# Side-chain swaps in a nanobody against a pyocin immunity protein

The target is a pyocin immunity protein from the Pseudomonas putida group: MNITQLKTYLDNLGRPLDELVAESIFPSGPILEPFPESLSIFIEPVPGLTASFWAETRAFESISVLLVEGFSEAPVYAHALPEPYSVCKSRESALKIFGEPMLSKGPFKMPIVLQELGGWDKFALTSMGYPELAIVVDYDVQLNVTGFAFTVKETGYERDRAEAQSLIAASEPHRS

The starting nanobody, numbered sequentially like the target: EVQLVESGGGLVQAGGSLRLSCVASGIDYNLENVAWYRQPPGNERDWVATILEIYVKFADSVKGRFTVSRDNAKNTLYLQMNSLEPEDTATYYCWDFRLDIWGQGTLVTVSS

Predicted complex (target, then binder):
């Protein structure tokens, strides 16, 4: 994927799937659902590159690149990435390129059998000219980069979870 | 705080079937990044299955016998276990590996 192709995806995050298909940004091919009535739906333009959409609105929320075979049957992305992503090989590099993460998780407490779960960082893409976007960088246990996800800052899942928590807090007078 | 709760464990004869449930309590959320693990008595936790968005993978020891499904209305992930063998005896756990949240487990005992 060259810089122009990546820029096309980043410029269109947040837009509805039907408009993106009409503009030939995504193919009109099959939409992937992991389970009936999934909250997220997916397109795989090429192996190892996955676009996700919020099912209710069909908004383009994330595009993910898998660089290393993990514990799933997900295919690895076989093509080069543009700089700086092509040289972002470790957590140390990610911190230099993107700055302080907005959110971090891991390494995970009980991943011993799988050993590929070194956690992840979520960064704002402000340094790349996309202040309204974020990047999630995934790591193995040696903190080598295993993948990237370019995402809207708040997904439909995150928004619905926050709304549900707010409604629970407002409607529950007292519980132990 | 989100908690995962497994249920559906019990005693079953070899060749039998059980369906385990993993449900998120506290608030709704999407169970799209979940793994099943099991811990046989006196042994380490072994990987059973992984759900990663559109991808599902099973350990070789359970492939073809175990399947996964989801009920979005109940925010529940299911592990269907068929053709159970005594070697499947274990405490079964679900794990959300994006949030690093484990359930407390449900015991499955398979007798001959």
């Amino acid at each position: 994927m060259n810089i122009t192709q990546l820029k096309t995806y980043l410029d269109n995050l947040g837009r509805p799937l039907d408009e993106l298909v009409a503009e030939s940004i995504f193919p009109s091919g099959p939409i992937l659902e992991p389970f009936p009535e999934s909250l997220s739906i997916f397109i795989e333009p090429v192996p190892g590159l996955t676009a996700s959409f919020w099912a209710e609105t069909r908004a383009f929320e994330s595009i993910s690149v898998l660089l290393v075979e993990g514990f799933s049957e997900a295919p690895v992305y076989a093509h080069a990435l543009p700089e700086p992503y092509s040289v972002c090989k470790s957590r140390e590099s990610a911190l230099k390129i993107f700055g302080e993460p907005m959110l971090s998780k891991g390494p995970f407490k009980m991943p011993i059998v799988l050993q590929e779960l070194g956690g992840w960082d979520k960064f704002a893409l402000t340094s790349m000219g996309y202040p309204e976007l974020a990047i999630v960088v995934d790591y193995d246990v040696q903190l080598n980069v295993t993948g990237f996800a370019f995402t809207v800052k708040e997904t439909g899942y995150e928004r619905d979870r926050a709304e549900a928590q707010s409604l629970i807090a407002a409607s529950e007078p007292h519980r132990s | 705080e989100v908690q995962l709760v497994e249920s559906g464990g019990g005693l079953v004869q070899a060749g039998g079937s059980l369906r385990l449930s993993c449900v998120a309590s506290g608030i709704d959320y999407n169970l799209e990044n979940v793994a099943w693990y099991r811990q046989p008595p006196g042994n380490e936790r072994d990987w059973v299955a992984t759900i990663l968005e559109i991808y599902v993978k099973f350990a070789d020891s359970v492939k073809g016998r175990f399947t996964v499904s989801r009920d979005n209305a109940k925010n529940t992930l299911y592990l269907q276990m068929n053709s159970l063998e005594p070697e499947d005896t274990a405490t079964y756990y679900c794990w959300d590996f994006r949030l690093d949240i484990w359930g407390q487990g449900t015991l499955v005992t398979v007798s001959s």

Every structure and binding outcome here comes from computation, and nothing was measured.

1. Each round alters the best design so far, called the parent, and swaps always name binder residues. We begin with K57->F + W95->T. K57, in CDR2, lies against target S72 and E73, and W95, in CDR3, against target F108 and L117. The prediction: a far worse binder. No reliable pose emerges, so we can only infer a cause, perhaps that threonine is too small to cover the hydrophobic patch under the tryptophan.

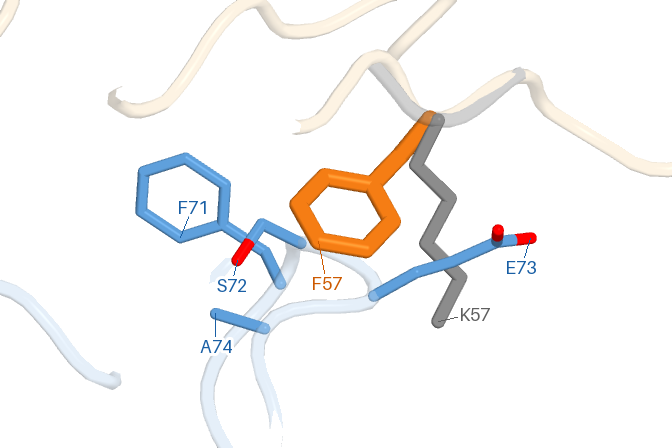
K57->F laid onto the parent's pose near target F71, S72, E73 and A74, with the old side chain gray, the new one orange and target residues blue. In every panel, a dashed line is a polar contact in that particular model; the text follows the consensus of the predictions, so the two can differ.

2. In CDR2, E53 and I54 both touch target F42, and I54 also meets target L32. If we introduce E53->F + I54->F, what we see is tighter predicted binding. F53 now spans target F42, T50 and S64, while F54 spreads over target L32, E33, P34, F42, E44 and T50. Binder E32 also gains hydrogen bonds to target S40. Broad rings probably cover this partly hydrophobic surface better, though the credit is shared. This becomes the parent.

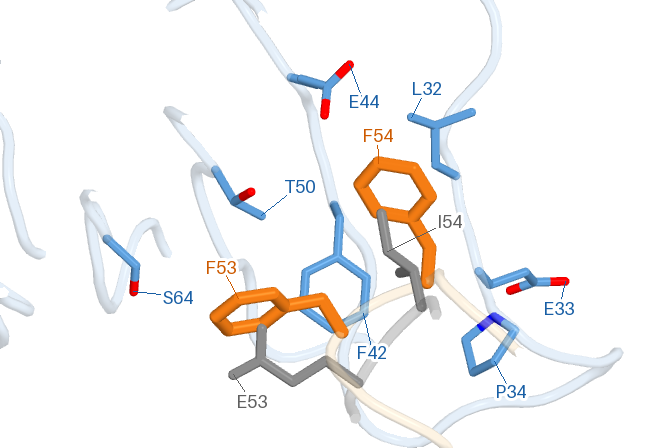
E53->F + I54->F beside target L32, P34, F42, T50 and S64.

3. Next is L52->I + L99->P. L52, in CDR2, rests on target S72, and L99, in CDR3, grazes target K105 and Y157. I'd call this pair a heavy loser for predicted binding. The complex cannot be modelled with confidence. Proline restricts the backbone and isoleucine branches close to it, so either might distort its loop.

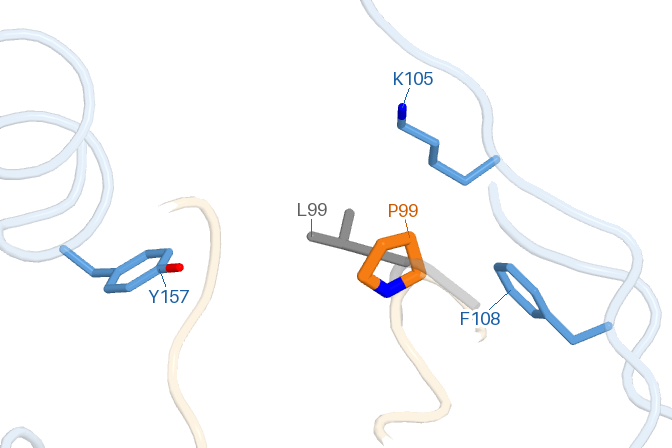
L99->P near target K105, F108 and Y157.

4. Consider R98->W + D100->A, both in CDR3. R98 lies on target W120, shares a backbone hydrogen bond with it and forms a salt bridge to target D138. D100 touches target F108. For this variant, the predicted strength of binding shrinks. The binder shifts, W98 settles against target K105 and R161, and A100 has no lasting contact. Tryptophan offers bulk but no positive charge, which may cost the loop its anchor.

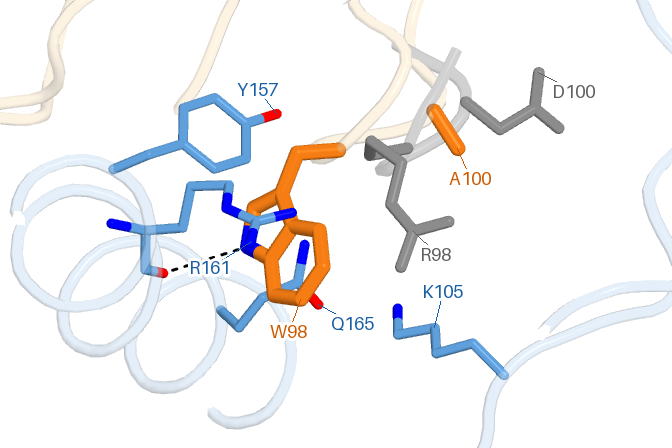
R98->W + D100->A near target K105, Y157, R161 and Q165, with the parent laid onto the new pose.

5. Now take D28->Q + D100->T. D28, in CDR1, only brushes target A164, while D100 sits on target F108. Checked in silico, it looks like a binder downgrade. The pose moves again, Q28 finds no stable partner and T100 just reaches target Q165. Both replacements of D100 have come with a shifted pose, suggesting that the aspartate helps seat CDR3, although neither was made alone.

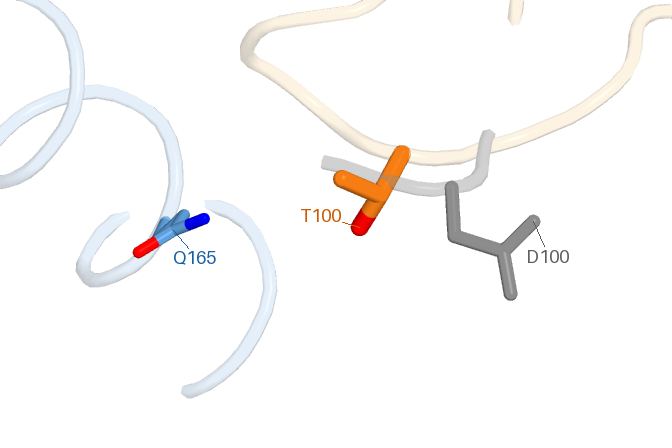
D100->T near target Q165, with the parent laid onto the new pose.

6. In D28->I + F54->P, we replace the aspartate at the edge of target A164 and the ring that covers the surface around target L32 and F42. The modelled result: a worse binder. I28 only skims target R161 and A164. P54 keeps target L32 and F42 but gives up E33, P34, E44 and T50, so lost coverage is a likely cause.

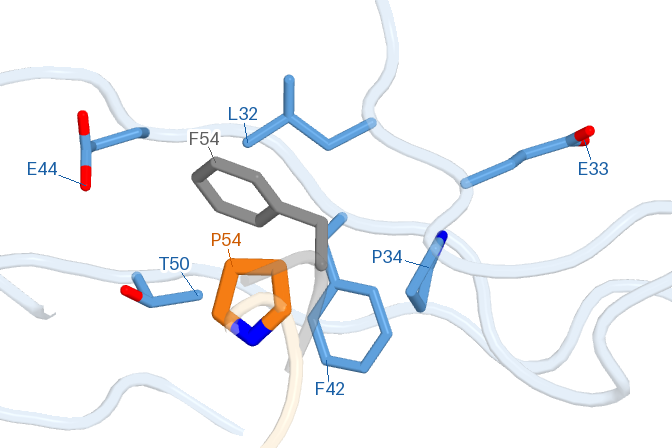
F54->P beside target L32, E33, P34, F42, E44 and T50.

7. Binder N30, in CDR1, touches target L39 and Y157. In CDR2, binder T50 meets target F71, and F54 covers the target F42 patch. With N30->Q + T50->I + F54->I, we see much looser predicted binding. There is no trustworthy pose. The starting design had one with I54, so the longer glutamine or bulkier residue 50 may be crowding the interface.

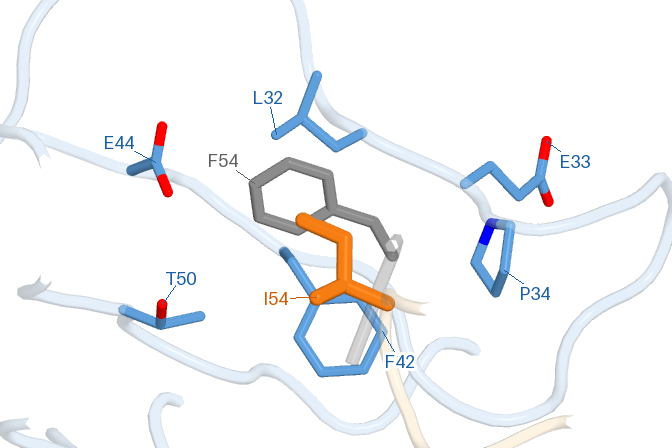
F54->I beside target L32, P34, F42 and E44.

8. We turn to I27->R + F97->N. I27, in CDR1, leans on target A164, L167 and I168, and F97, in CDR3, on target F71. I'd call these swaps a major loser in the binding prediction. No convincing complex forms. Each puts a polar group against a nonpolar surface, where it would probably shed water without finding a partner.

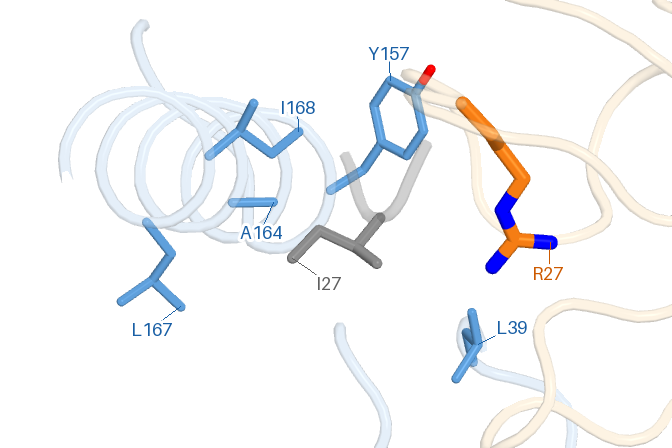
I27->R laid onto the parent's pose near target A164, L167 and I168.

9. The swaps are D28->Y + F54->I, again at the light contact with target A164 and the broad one around target F42. The computed strength of binding falls. Y28 reaches target D160, while I54 holds target L32, P34 and F42 but misses E33, E44 and T50. As with proline, the smaller side chain seems to leave useful surface uncovered.

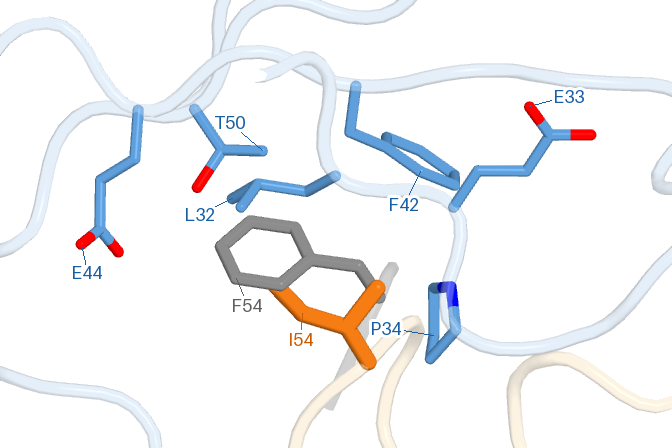
F54->I with target L32, E33, P34, F42, E44 and T50.

10. Consider I27->A + Y29->A + I51->V. I27 contacts the target's A164, L167 and I168, its CDR1 neighbor Y29 brushes target Y157, and I51, in CDR2, rests on target P34 and F35. Checked by computation, this looks like a large downgrade. The binder has no dependable placement. Every swap trims a side chain, and together they may remove too much hydrophobic contact.

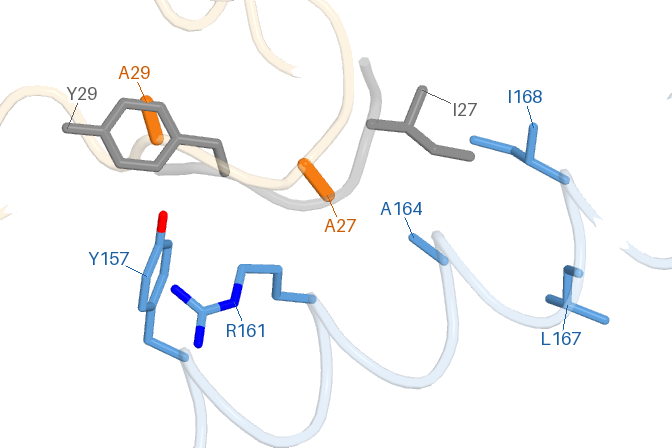
I27->A + Y29->A near target Y157, R161, A164, L167 and I168.

11. Next comes D28->T + Y55->R. D28 is still marginal at target A164. Y55, in CDR2, hydrogen-bonds to target E44 and lies along target E73, A74 and P75. The prediction: a better binder. R55 forms a salt bridge with target E44 and keeps A74 and P75, while T28 makes only glancing contacts. Pairing opposite charges is a plausible reason, though removing the aspartate near target D160 could also help. We carry both swaps forward.

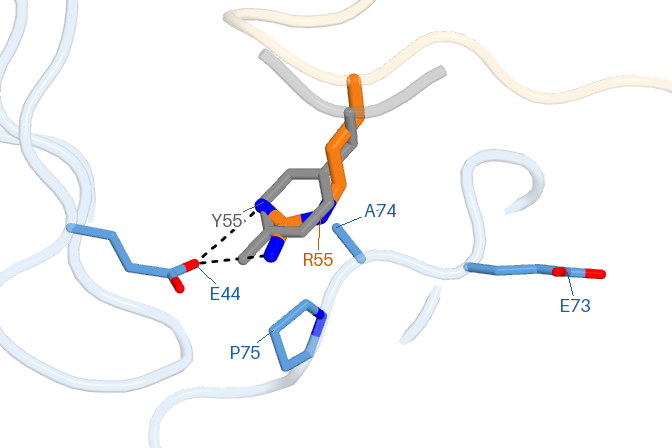
Y55->R beside target E44, E73, A74 and P75.

12. In this parent, I27 touches target A164 and L99 touches target R161. If we introduce I27->L + L99->N, predicted binding holds about steady. L27 adds target I168, and N99 keeps target R161 while hydrogen-bonding to target Y157. Leucine preserves the nonpolar character at 27, and the new bond may only repay the cost of taking asparagine out of water. The parent stays.

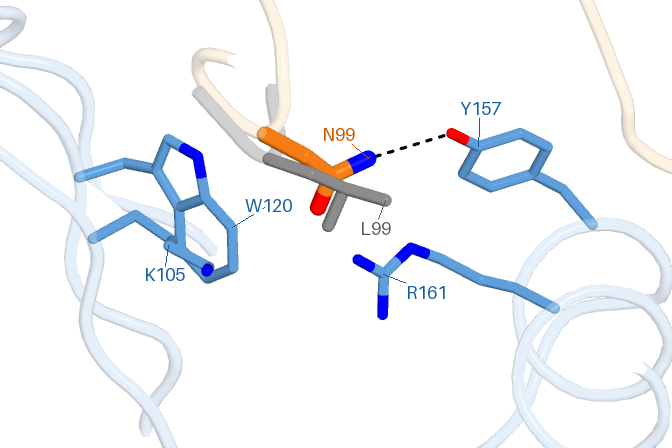
L99->N near target K105, W120, Y157 and R161.

13. Now take R98->I + L99->D. R98 holds target W120 and D138, and L99 lies on target R161. I'd call the pair a loser for modelled binding. D99 gains a salt bridge to target R161, but I98 leaves target W120 and D138, making only a backbone hydrogen bond with target K105. The new charge pair apparently cannot replace what the arginine supplies.

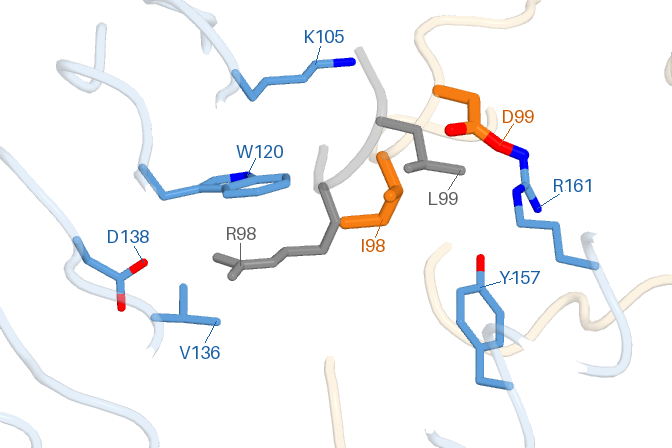
R98->I + L99->D among target K105, W120, D138 and R161.

14. The swaps are E32->D + F53->P. Binder E32, in CDR1, hydrogen-bonds to the backbone of target L39 and S40 and to the S40 side chain. F53 covers target F42, T50 and S64. Here the predicted strength of binding drops sharply. No credible pose remains. Aspartate may fall short of its partners, while proline removes a ring's broad face and could bend CDR2.

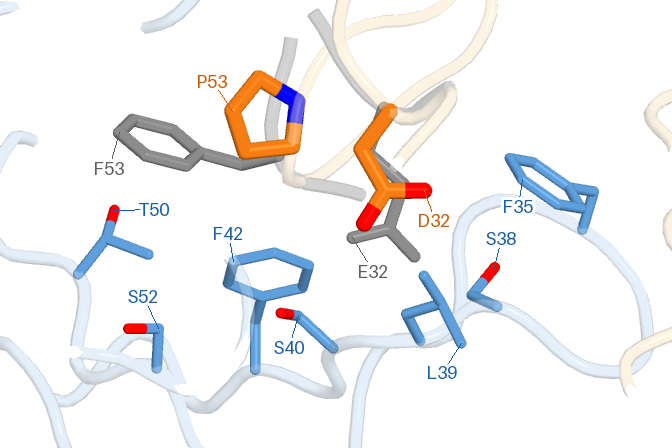
E32->D + F53->P near target L39, S40, F42 and T50.

15. We try F54->R + D96->I. F54 sits on the patch around target L32 and F42, and D96, in CDR3, hydrogen-bonds to target Y157. Checked in silico, it looks like a severe downgrade. The binder cannot be placed reliably. Arginine probably suits that patch poorly despite target glutamates nearby, and isoleucine's side chain cannot hydrogen-bond.

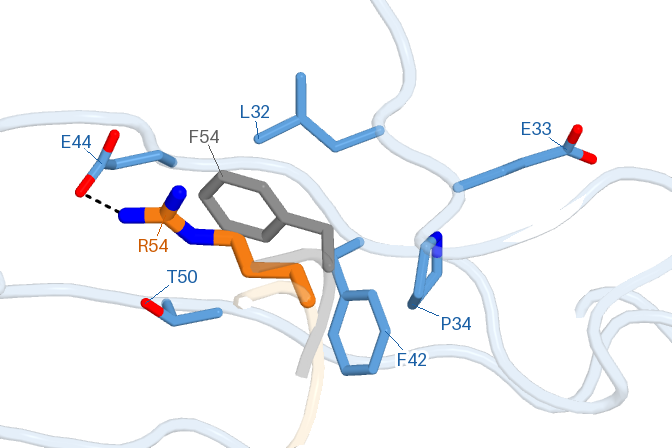
F54->R near target L32, E33, F42 and E44.

16. With E32->D + F53->Y, we revisit the hydrogen bonds at target L39 and S40 and the ring over target F42, T50 and S64. The computed verdict: a worse binder. D32 loses those bonds and barely reaches target S40 and F42, while Y53 retains only target F42. This supports the idea that glutamate's length matters, though tyrosine's hydroxyl may also fit badly.

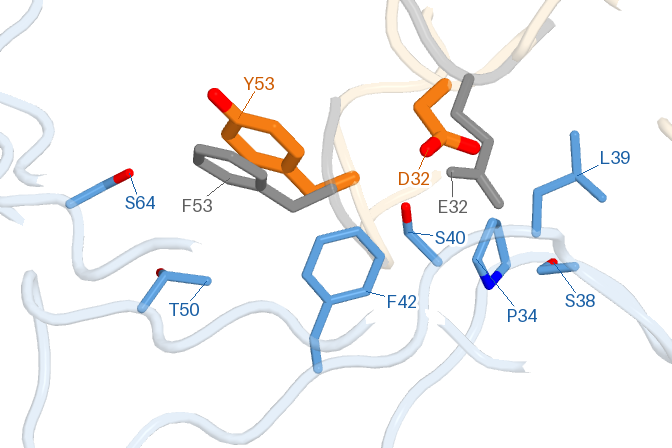
E32->D + F53->Y beside target L39, S40, F42, T50 and S64.

17. R55 pairs with target E44 and touches target A74 and P75, while R98 engages target W120 and D138. If we introduce R55->K + R98->A, we see looser predicted binding. The pose shifts, K55 moves to target F71 and S72, and A98 only grazes target Y157, R161 and Q165. Every replacement of R98 has accompanied a decline, so we cannot conclude that lysine at 55 is harmful.

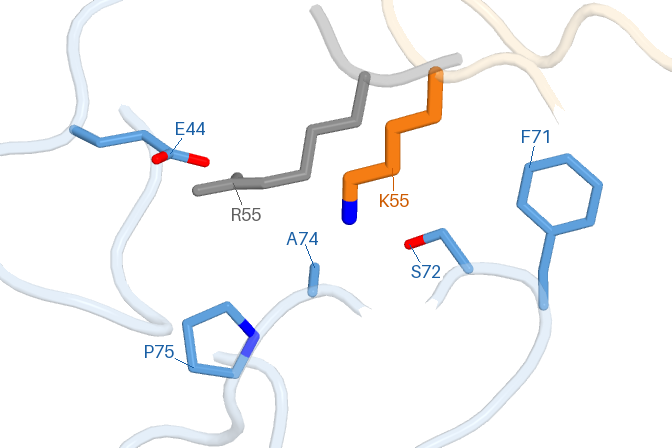
R55->K near target E44, F71, S72, A74 and P75.

18. Consider Y29->I + V56->I + K57->Y. Y29 hydrogen-bonds to target Y157 and lies against it and target R161. In CDR2, V56 skims target P34, and K57 skims target S72 and E73. I'd call this set a winner for predicted binding. I56 meets target F35, Y57 lies along target S72, E73 and A74, and framework R45 gains a salt bridge to target E116. Fuller packing may outweigh the losses, as I29 barely reaches target Y157 and R55 no longer pairs with target E44. The gain also hints that W95->T, rather than a ring at 57, was the trouble in round 1. This becomes the parent.

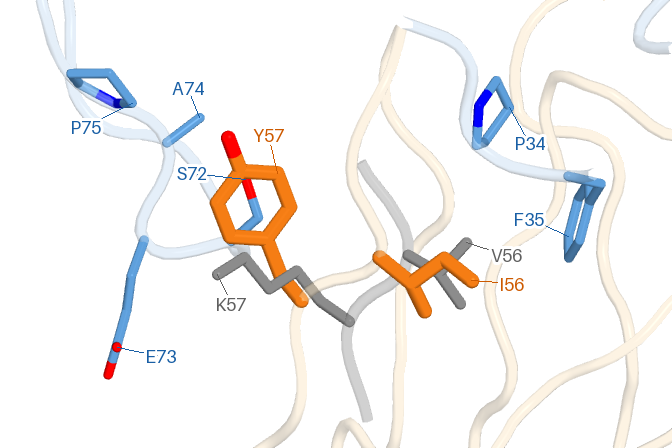
V56->I + K57->Y beside target P34, F35, S72, E73 and A74.

The best design overall is that of round 18, carrying D28->T + Y29->I + E53->F + I54->F + Y55->R + V56->I + K57->Y. It has a confidently modelled interface and is predicted to bind far better than the start.

Its sequence: EVQLVESGGGLVQAGGSLRLSCVASGITINLENVAWYRQPPGNERDWVATILFFRIYFADSVKGRFTVSRDNAKNTLYLQMNSLEPEDTATYYCWDFRLDIWGQGTLVTVSS

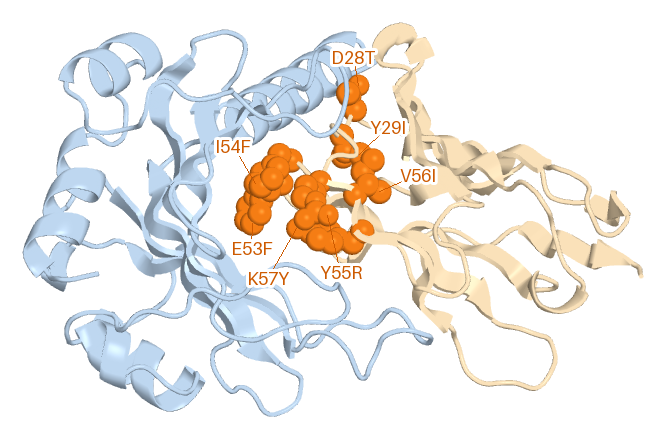
The whole final complex, with the target pale blue, the binder pale orange and side chains that differ from the start as orange spheres.

What does this target want? The predictions favor broad nonpolar coverage from CDR2: phenylalanines at binder positions 53 and 54 around target F42, isoleucines at 51 and 56 against target F35, and tyrosine at 57 along target S72 to A74. They also favor keeping binder F97 on target F71, binder W95 on the target loop bearing F108, M110, V113 and L117, and isoleucine or leucine at 27 near target I168. Framework Y37, R45 and W102 help hold that same loop.

Among polar residues, the predictions favor binder R98 at target W120 and D138, a full-length glutamate at binder 32 beside target L39, and binder D100 near target F108. Arginine at 55 is less certain, since its salt bridge does not last, and position 99 appears to accept leucine or asparagine.

The predictions disfavor shrinking the large hydrophobic side chains that carry the interface, putting polar or charged groups on their patches, replacing R98, and placing proline at 53, 54 or 99. Because the swaps always came in groups, each single-position preference remains an inference.